# An antibody Fv against an aldehyde-activating protein

The target, an aldehyde-activating protein from Paracoccaceae: MAASCLCGACRFTLPGPAGEITACHCHQCRSLSGHYSASFDVEEAAVEWLSRDGLAEYRTKGGGVRGFCNGCGSSLWFRAADGGFSVEAGAVDGPTGGRLAGHIFVAEKGRYYAIDDGLPQVPGWE

The starting Fv: VH: EVTLKESGPALVKPTQTLTLTCTFSGFKFNSPRAYIGWIRQPPGKALEWLANIYRSDKKQYNPSLKNRLTISKDTSKNQVVLTMTNMDPVDTATYYCARFILFSFRVWGQGTMVTVSS VL: DIQMTQSPSSLSASVGDRVTITCLASEDVNNVLAWYQQKPGKAPKLLIYAAKNLDSGVPSRFSGSGSGTDYTLTISSLQPEDFATYYCQQDYTGLITFGGGTKVEIK

In silico complex, binder last:
């Protein structure tokens, strides 16, 4: 699968299909994504970068790292402190081969929207 | 292929501490969407959840058993360990470890039978 | 914690029958509900997750329905290989509980 930021300065490939995509409604994810984060797990070693020209990193208080484009602001990936890696479904340029499977951190959900898709919702996660 | 296998003693005397090891392969224990849990089943009876451990080292215990249970992990050995203190004949059961991935236990070990008797 | 009341505890049915098994949660579990099949001497096997989604490779005669506190597993046409015990499970807060199980026997 090919993935990129809006302006094209960040471009990479990753194995597919995405499989189960998780919506995270926590404050950090809403702040960084402009809504909720919808992401899936990827082995970072399987990611092949075509261009990193705009790639910037933000280190979170929990020790994780968020990858984004500093030119266009696109949120791209997250690396957990223990090495887990995930990619934003919205960064994939074509079909992901996956679907939304459920919602986590719903206790921190924004008050401006409802979740009406019938998928499972949990108040937190870990 | 993802596998989990339970190991430990088949026979334990009352008041002793049980230590069970779950050895897993085919995945790294680094997904925020997953944890490993322990479930037991007394002969002819229902499944009973015991404990979970997340990659972050967050732990959750069955409230009725929390004073007797300790769960830990050693990711360098691909192992999760459950300790249960003060064993009693009513704790005789098959003990399973299983990988939970969002909303369900997707992969189960074969289970190990533990008999508690004098 | 959330109590899961599963009914019936056992049933007998013929091949081809429609079978329904219910789970009642003491609190809303918001579709965070799974169904497992267990055959004698074997570990449980996932059938349905998220209340309604069939696990990969599960025959289409199995279906899950319900919401809130009331959930149902249906076998539309019972087959000989469906002789097993069935369990529901919730994980709404991470404090997991299972139903008491339903043993399905073939007449």

The site combined strand residues, including Thr22 and Asp41, with loops bearing Glu20 and Asp82 and a C-terminal tail running from Gly118 to Glu126. VH gathered around Trp125, while VL lay along Pro120 to Pro123. Binder residues are marked VH or VL and numbered sequentially along each chain; unmarked residues belong to the target.

Every structure and outcome here was a computed view of the interface, and none was measured. Each mutant was built on and compared with the baseline, the best design up to that point.

## The VH loops at the end of the tail

The first mutant combined VH P32Y, R55K and S56K. VH Pro32 had made a backbone hydrogen bond to Trp125, VH Arg55 salt bridges to Asp82 and Glu126, and VH Ser56 a hydrogen bond to Glu126. With these swaps, affinity was predicted to fall. No reliable binding pose emerged, and the loss could not be assigned to any one swap.

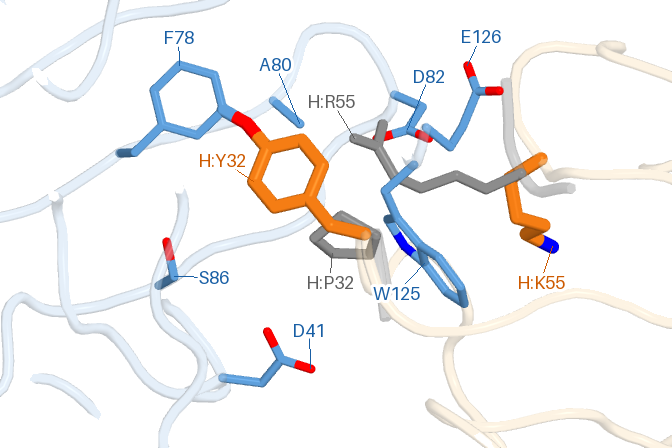
VH P32Y and R55K near Asp82, Trp125 and Glu126, with old side chains gray, new ones orange and target residues blue. Each close-up shows one of several predicted models, with close polar atoms joined by dashes; the text goes by what most predictions agree on, which may be fewer bonds.

VH P32K changed only the proline whose backbone bonded to Trp125. This swap was expected to leave the Fv better able to bind, and it entered the baseline. The backbone bond survived, although VH Leu102 lost its packing on Thr22. A more flexible backbone or a positive charge near acidic residues may have helped, but no new contact accounted for the gain.

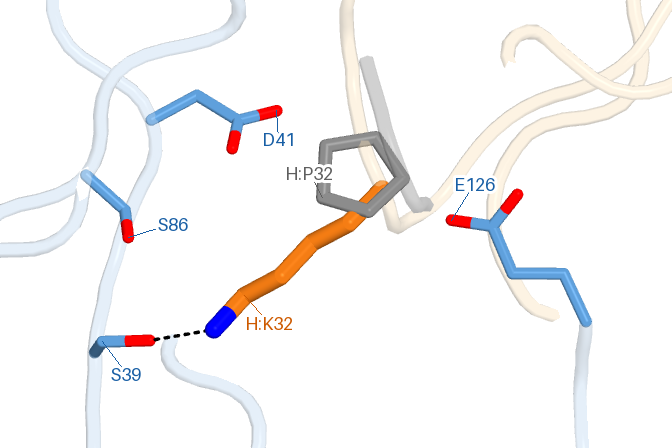
VH P32K with Ser39, Asp41, Ser86 and Glu126.

## The Pro120 and Val122 patch and its surroundings

VL V32S replaced a valine that packed against Pro120 and Val122. Were the binder to adopt it, the predicted result would be a loss of binding. The serine only grazed the tail, and VH Phe103 lost contact with Val122, though VH Leu102 regained Thr22. A small polar group probably covered this nonpolar patch poorly.

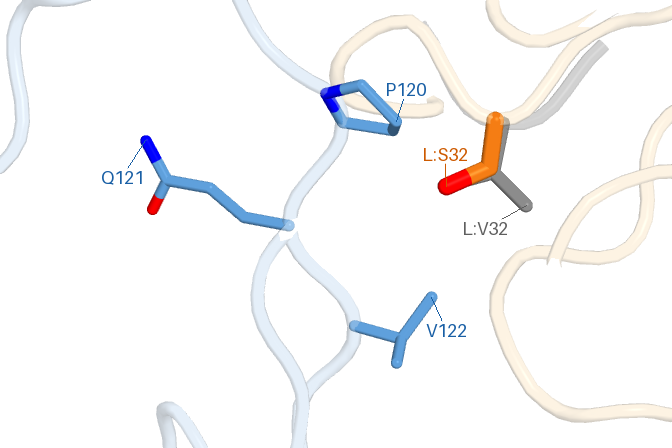
VL V32S beside Pro120, Gln121 and Val122.

VH L102Y altered a leucine resting on Ile104 and Trp125. In this mutant, the modelled association was weaker than in the baseline. The tyrosine lay against Glu20 instead, while VH Lys28 lost a salt bridge to Glu43 and VH Asn30 came off Gly84. The larger ring seemingly did not fit the leucine's hydrophobic niche.

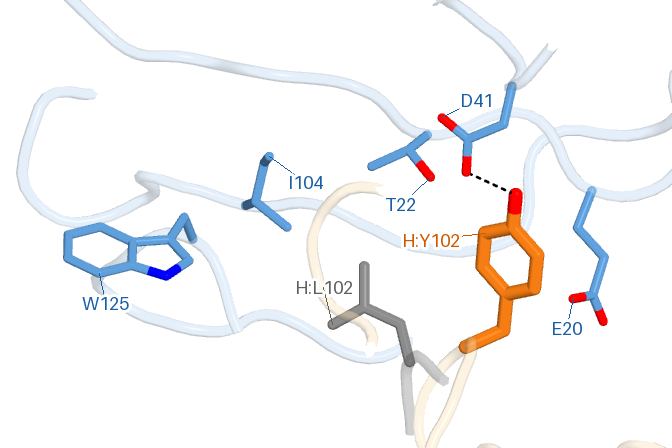
VH L102Y among Glu20, Thr22, Ile104 and Trp125.

VH K28Y, R33N and F103R came together. VH Lys28 had paired with Glu43, VH Arg33 had paired with Asp41 and leaned on Thr22, and VH Phe103 had covered Gly102, Pro120 and Val122. The mutant was expected to bind far less tightly than the baseline, and it could not be placed with confidence. Removing salt bridges and putting a charge on a nonpolar patch were both plausible causes.

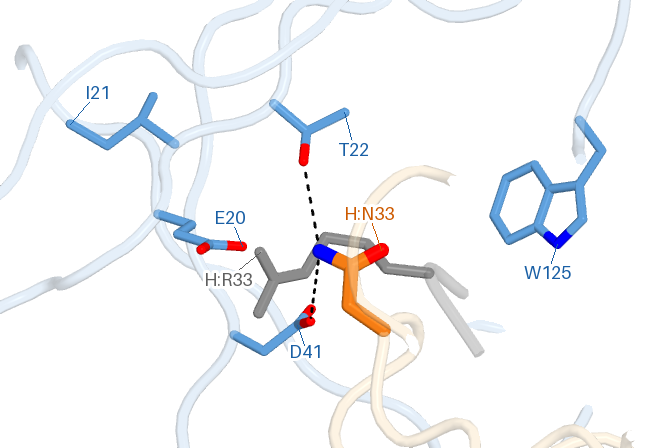
VH R33N near Thr22, Asp41 and Trp125.

## The acidic rim and the nonpolar centre

VH S56R exchanged the serine hydrogen-bonded to Glu126. In the prediction, it seemed to hurt binding severely. Arginine might have suited the neighbouring acid by charge, so its bulk was a possible obstacle, but there was no trustworthy pose to confirm this.

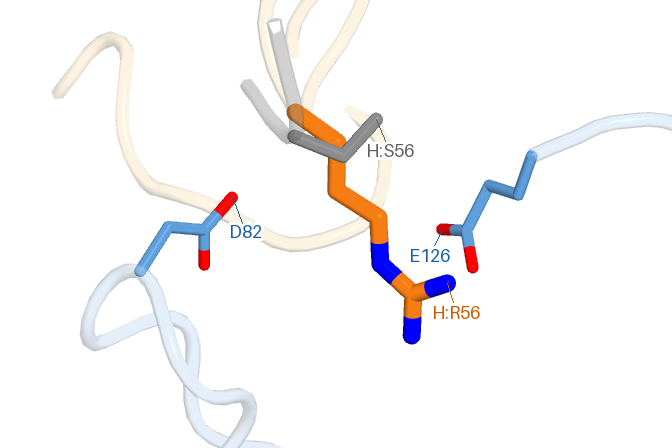
VH S56R with Asp82 and Glu126.

VH F103E replaced the ring lying on Gly102, Pro120 and Val122. With this swap, computed affinity dropped steeply, and the binding geometry was left uncertain. A carboxylate is costly to strip of water, and this patch probably offered nothing in return.

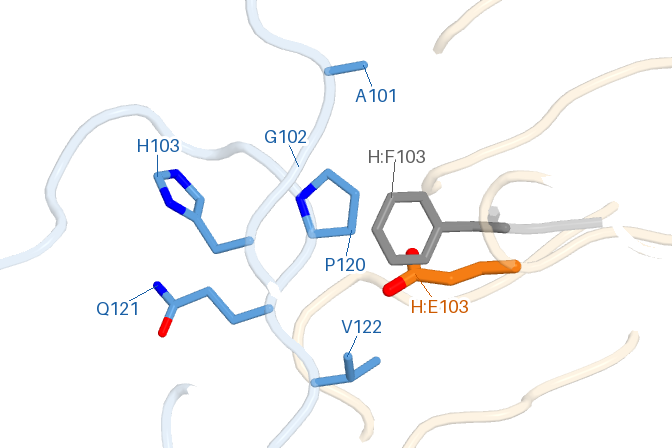
VH F103E laid onto the earlier design's pose, beside Gly102, Pro120 and Val122.

VH R55S shortened the side chain that formed salt bridges with Asp82 and Glu126. It was predicted to leave the Fv far better able to bind, and it joined VH K32 in the baseline. The serine hydrogen-bonded to Asp82, and VH Lys32 gained packing on Ala80. The smaller residue may have relieved crowding that outweighed the arginine's ion pairs.

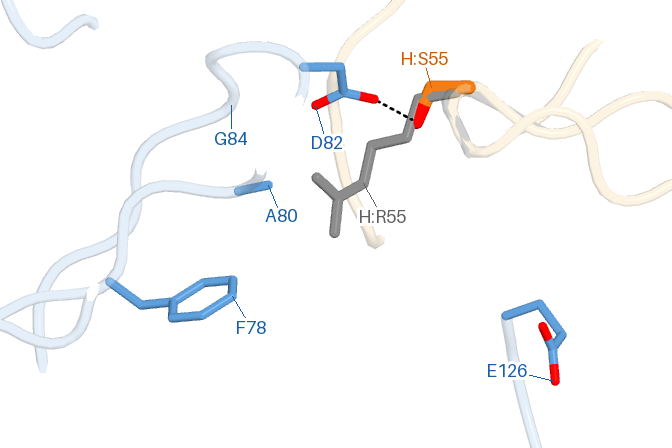
VH R55S near Ala80, Asp82 and Glu126.

## Around Trp125 and Gln121

VH Y35F removed the hydroxyl from a ring that rested against Trp125. Were the binder to take it on, little change in binding would be expected. Phenylalanine kept the contact, suggesting that the ring did the work. The baseline retained tyrosine.

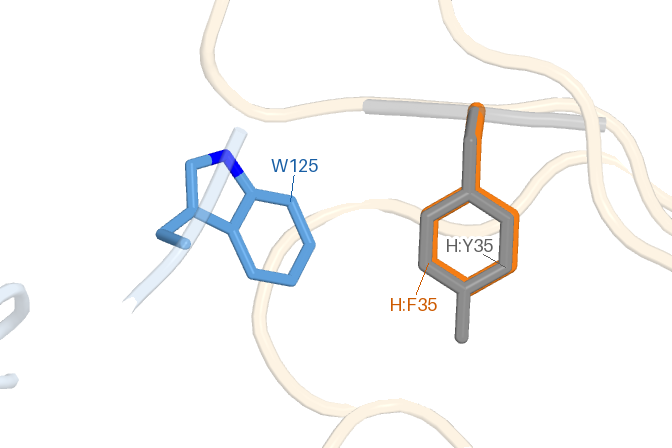
VH Y35F beside Trp125.

The next mutant carried VH Y54F, VH Q60K and VL N30Y. VH Tyr54 had packed against Trp125 and Glu126, VH Gln60 had lacked a lasting target contact, and VL Asn30 had held Gln121 by packing and a backbone-to-backbone hydrogen bond. Here the modelled association was stronger than in the baseline, and all three swaps were carried forward. VH Lys60 added a hydrogen bond to the Trp125 backbone, while the other positions kept their contacts. That bond may have contributed, but no swap was tested alone.

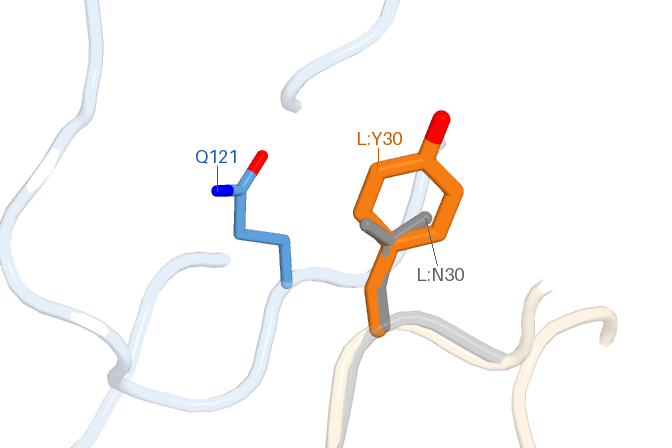
VL N30Y beside Gln121.

VL D91I changed an aspartate that only brushed Val122 and Trp125. The mutant was expected to bind much less tightly than the baseline. Isoleucine merely skimmed Val122, but contacts shifted elsewhere: VH Lys60 traded its Trp125 bond for packing on Glu126, VH Leu102 left Ile104, VL Tyr49 lost its bond to Glu20, and VH Arg33 gained one to Ser39. The aspartate may have supported the arrangement of the binding loops.

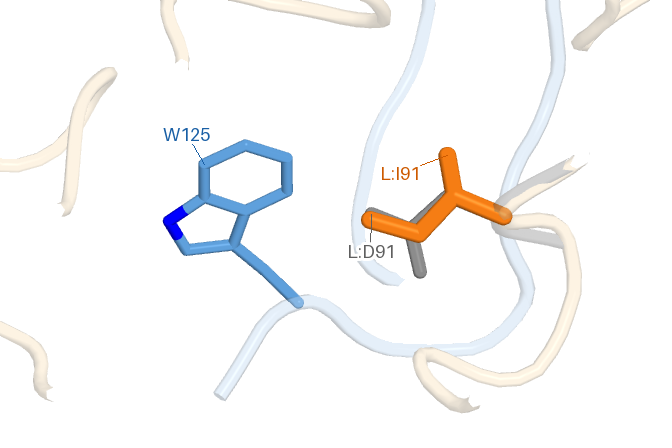
VL D91I with Trp125.

VH K32R replaced a lysine that by then touched Ala80, paired with Asp82 and bonded through its backbone to Trp125. The swap seemed to matter little for predicted binding, so lysine stayed. Arginine preserved these contacts and added a salt bridge to Glu126, suggesting that either long cation sufficed.

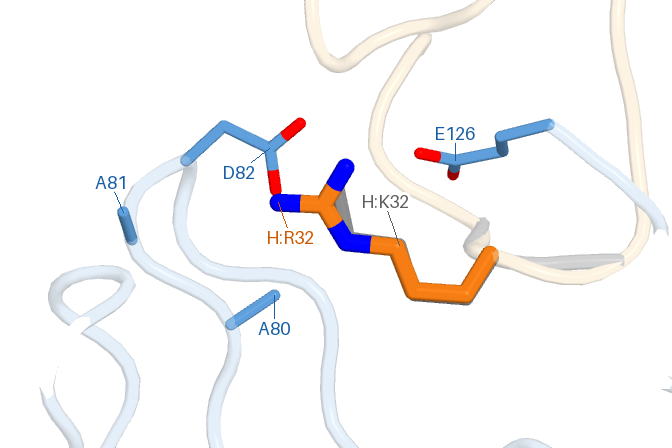
VH K32R near Ala80, Asp82 and Glu126.

## Along the tail and its flanks

VH A34V, VH F103Y and VL Y49K were made together. VH Ala34 had lightly touched Trp125, VH Phe103 had covered Gly102, Pro120 and Val122, and VL Tyr49 had packed against and hydrogen-bonded to Glu20. With this combination, affinity was predicted to fall sharply. VH Tyr103 kept the packing and added a bond to the His103 backbone, but VL Lys49 scarcely reached Glu20. VH Leu102 also left Ile104, and VH Arg33 bonded to Ser39. The loosened hold on Glu20 was one possible cause, inseparable from the other changes.

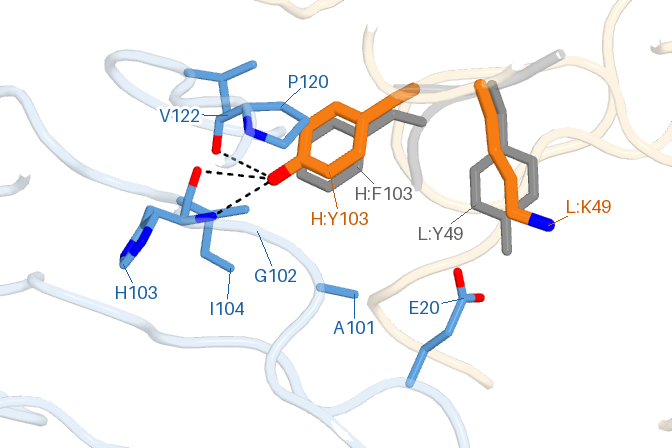
VH F103Y and VL Y49K with Glu20, His103, Pro120 and Val122.

VH F54R exchanged the ring lying against Trp125 and Glu126. It was expected to leave the Fv less able to bind. Arginine still touched both and hydrogen-bonded to the Trp125 backbone, but VH Lys60 lost its own bond there and VH Ser56 lost its bond to Glu126. The arginine probably competed with its neighbours for the same partners.

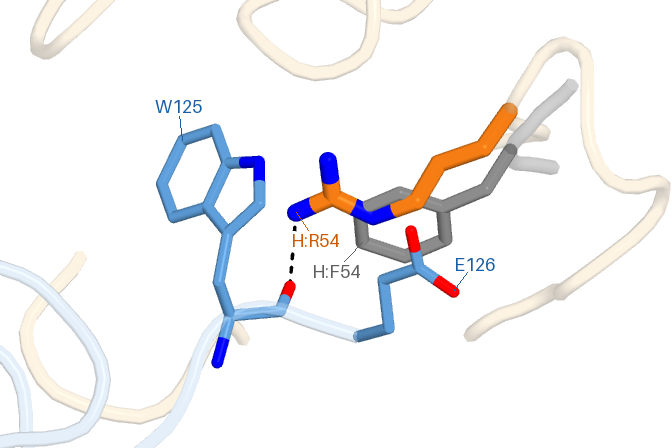
VH F54R beside Trp125 and Glu126.

VL V32L lengthened the valine seated on Pro120 and Val122. Were the binder to adopt it, a large loss of binding would be predicted. Leucine held only Val122. Although VH Arg33 gained a bond to Ser39, VH contacts with Ala80, Ile104 and the Trp125 backbone disappeared. Together with the serine mutant, this suggested a space fitted to valine, where extra bulk disturbed the wider interface.

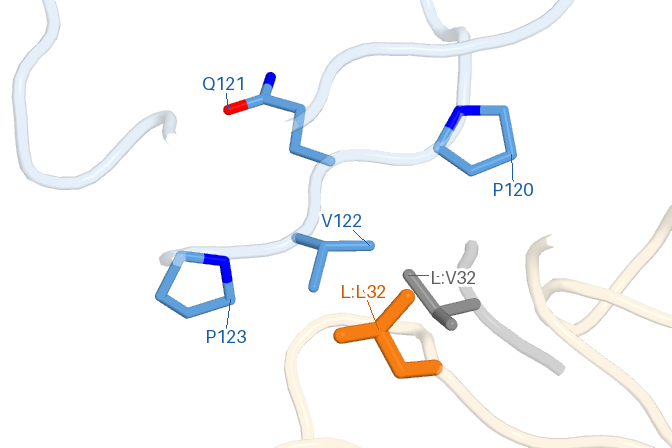
VL V32L along Pro120, Gln121, Val122 and Pro123.

VH K28S shortened a lysine that, in this baseline, made only glancing contact with Glu43. The mutant's computed association was far weaker than the baseline's. Serine was equally marginal at Glu43, but VH Tyr35 lost Trp125 and VH Leu102 lost both Ile104 and Trp125, while new hydrogen bonds formed to Ser39 and Asp82. The lost packing probably mattered, though the local contacts did not explain how it arose.

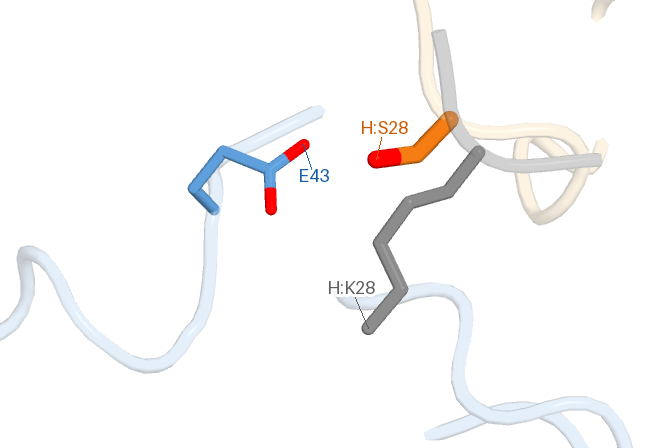
VH K28S near Glu43.

## The whole interface

The best design carried VH P32K, Y54F, R55S and Q60K with VL N30Y. It was predicted to bind far better than the start, with a confidently modelled interface.

Its sequence: VH: EVTLKESGPALVKPTQTLTLTCTFSGFKFNSKRAYIGWIRQPPGKALEWLANIFSSDKKKYNPSLKNRLTISKDTSKNQVVLTMTNMDPVDTATYYCARFILFSFRVWGQGTMVTVSS VL: DIQMTQSPSSLSASVGDRVTITCLASEDVYNVLAWYQQKPGKAPKLLIYAAKNLDSGVPSRFSGSGSGTDYTLTISSLQPEDFATYYCQQDYTGLITFGGGTKVEIK

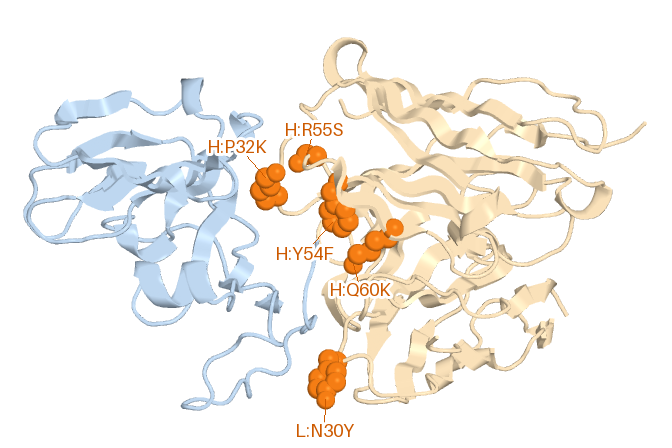
The final complex, with the target pale blue, the binder pale orange and side chains that differ from the start as orange spheres.

The predictions favored close nonpolar cover of the target's tail: valine at VL 32 and phenylalanine at VH 103 over Pro120 and Val122, leucine at VH 102 against Ile104 and Trp125, and aromatic rings at VH 35 and 54 around Trp125. At the acidic rim they favored lysine or arginine at VH 32 and small serines at VH 55 and 56. VH Lys60 and VL Tyr49 supplied further hydrogen bonds, although neither was tested alone.

They disfavored charge on the nonpolar patch, extra bulk at VL 32 or VH 102, and arginine at VH 54, 55 or 56, despite the nearby acids. They also favored keeping VH Lys28 and VL Asp91, whose faint contacts understated the predicted cost of the swaps tried there.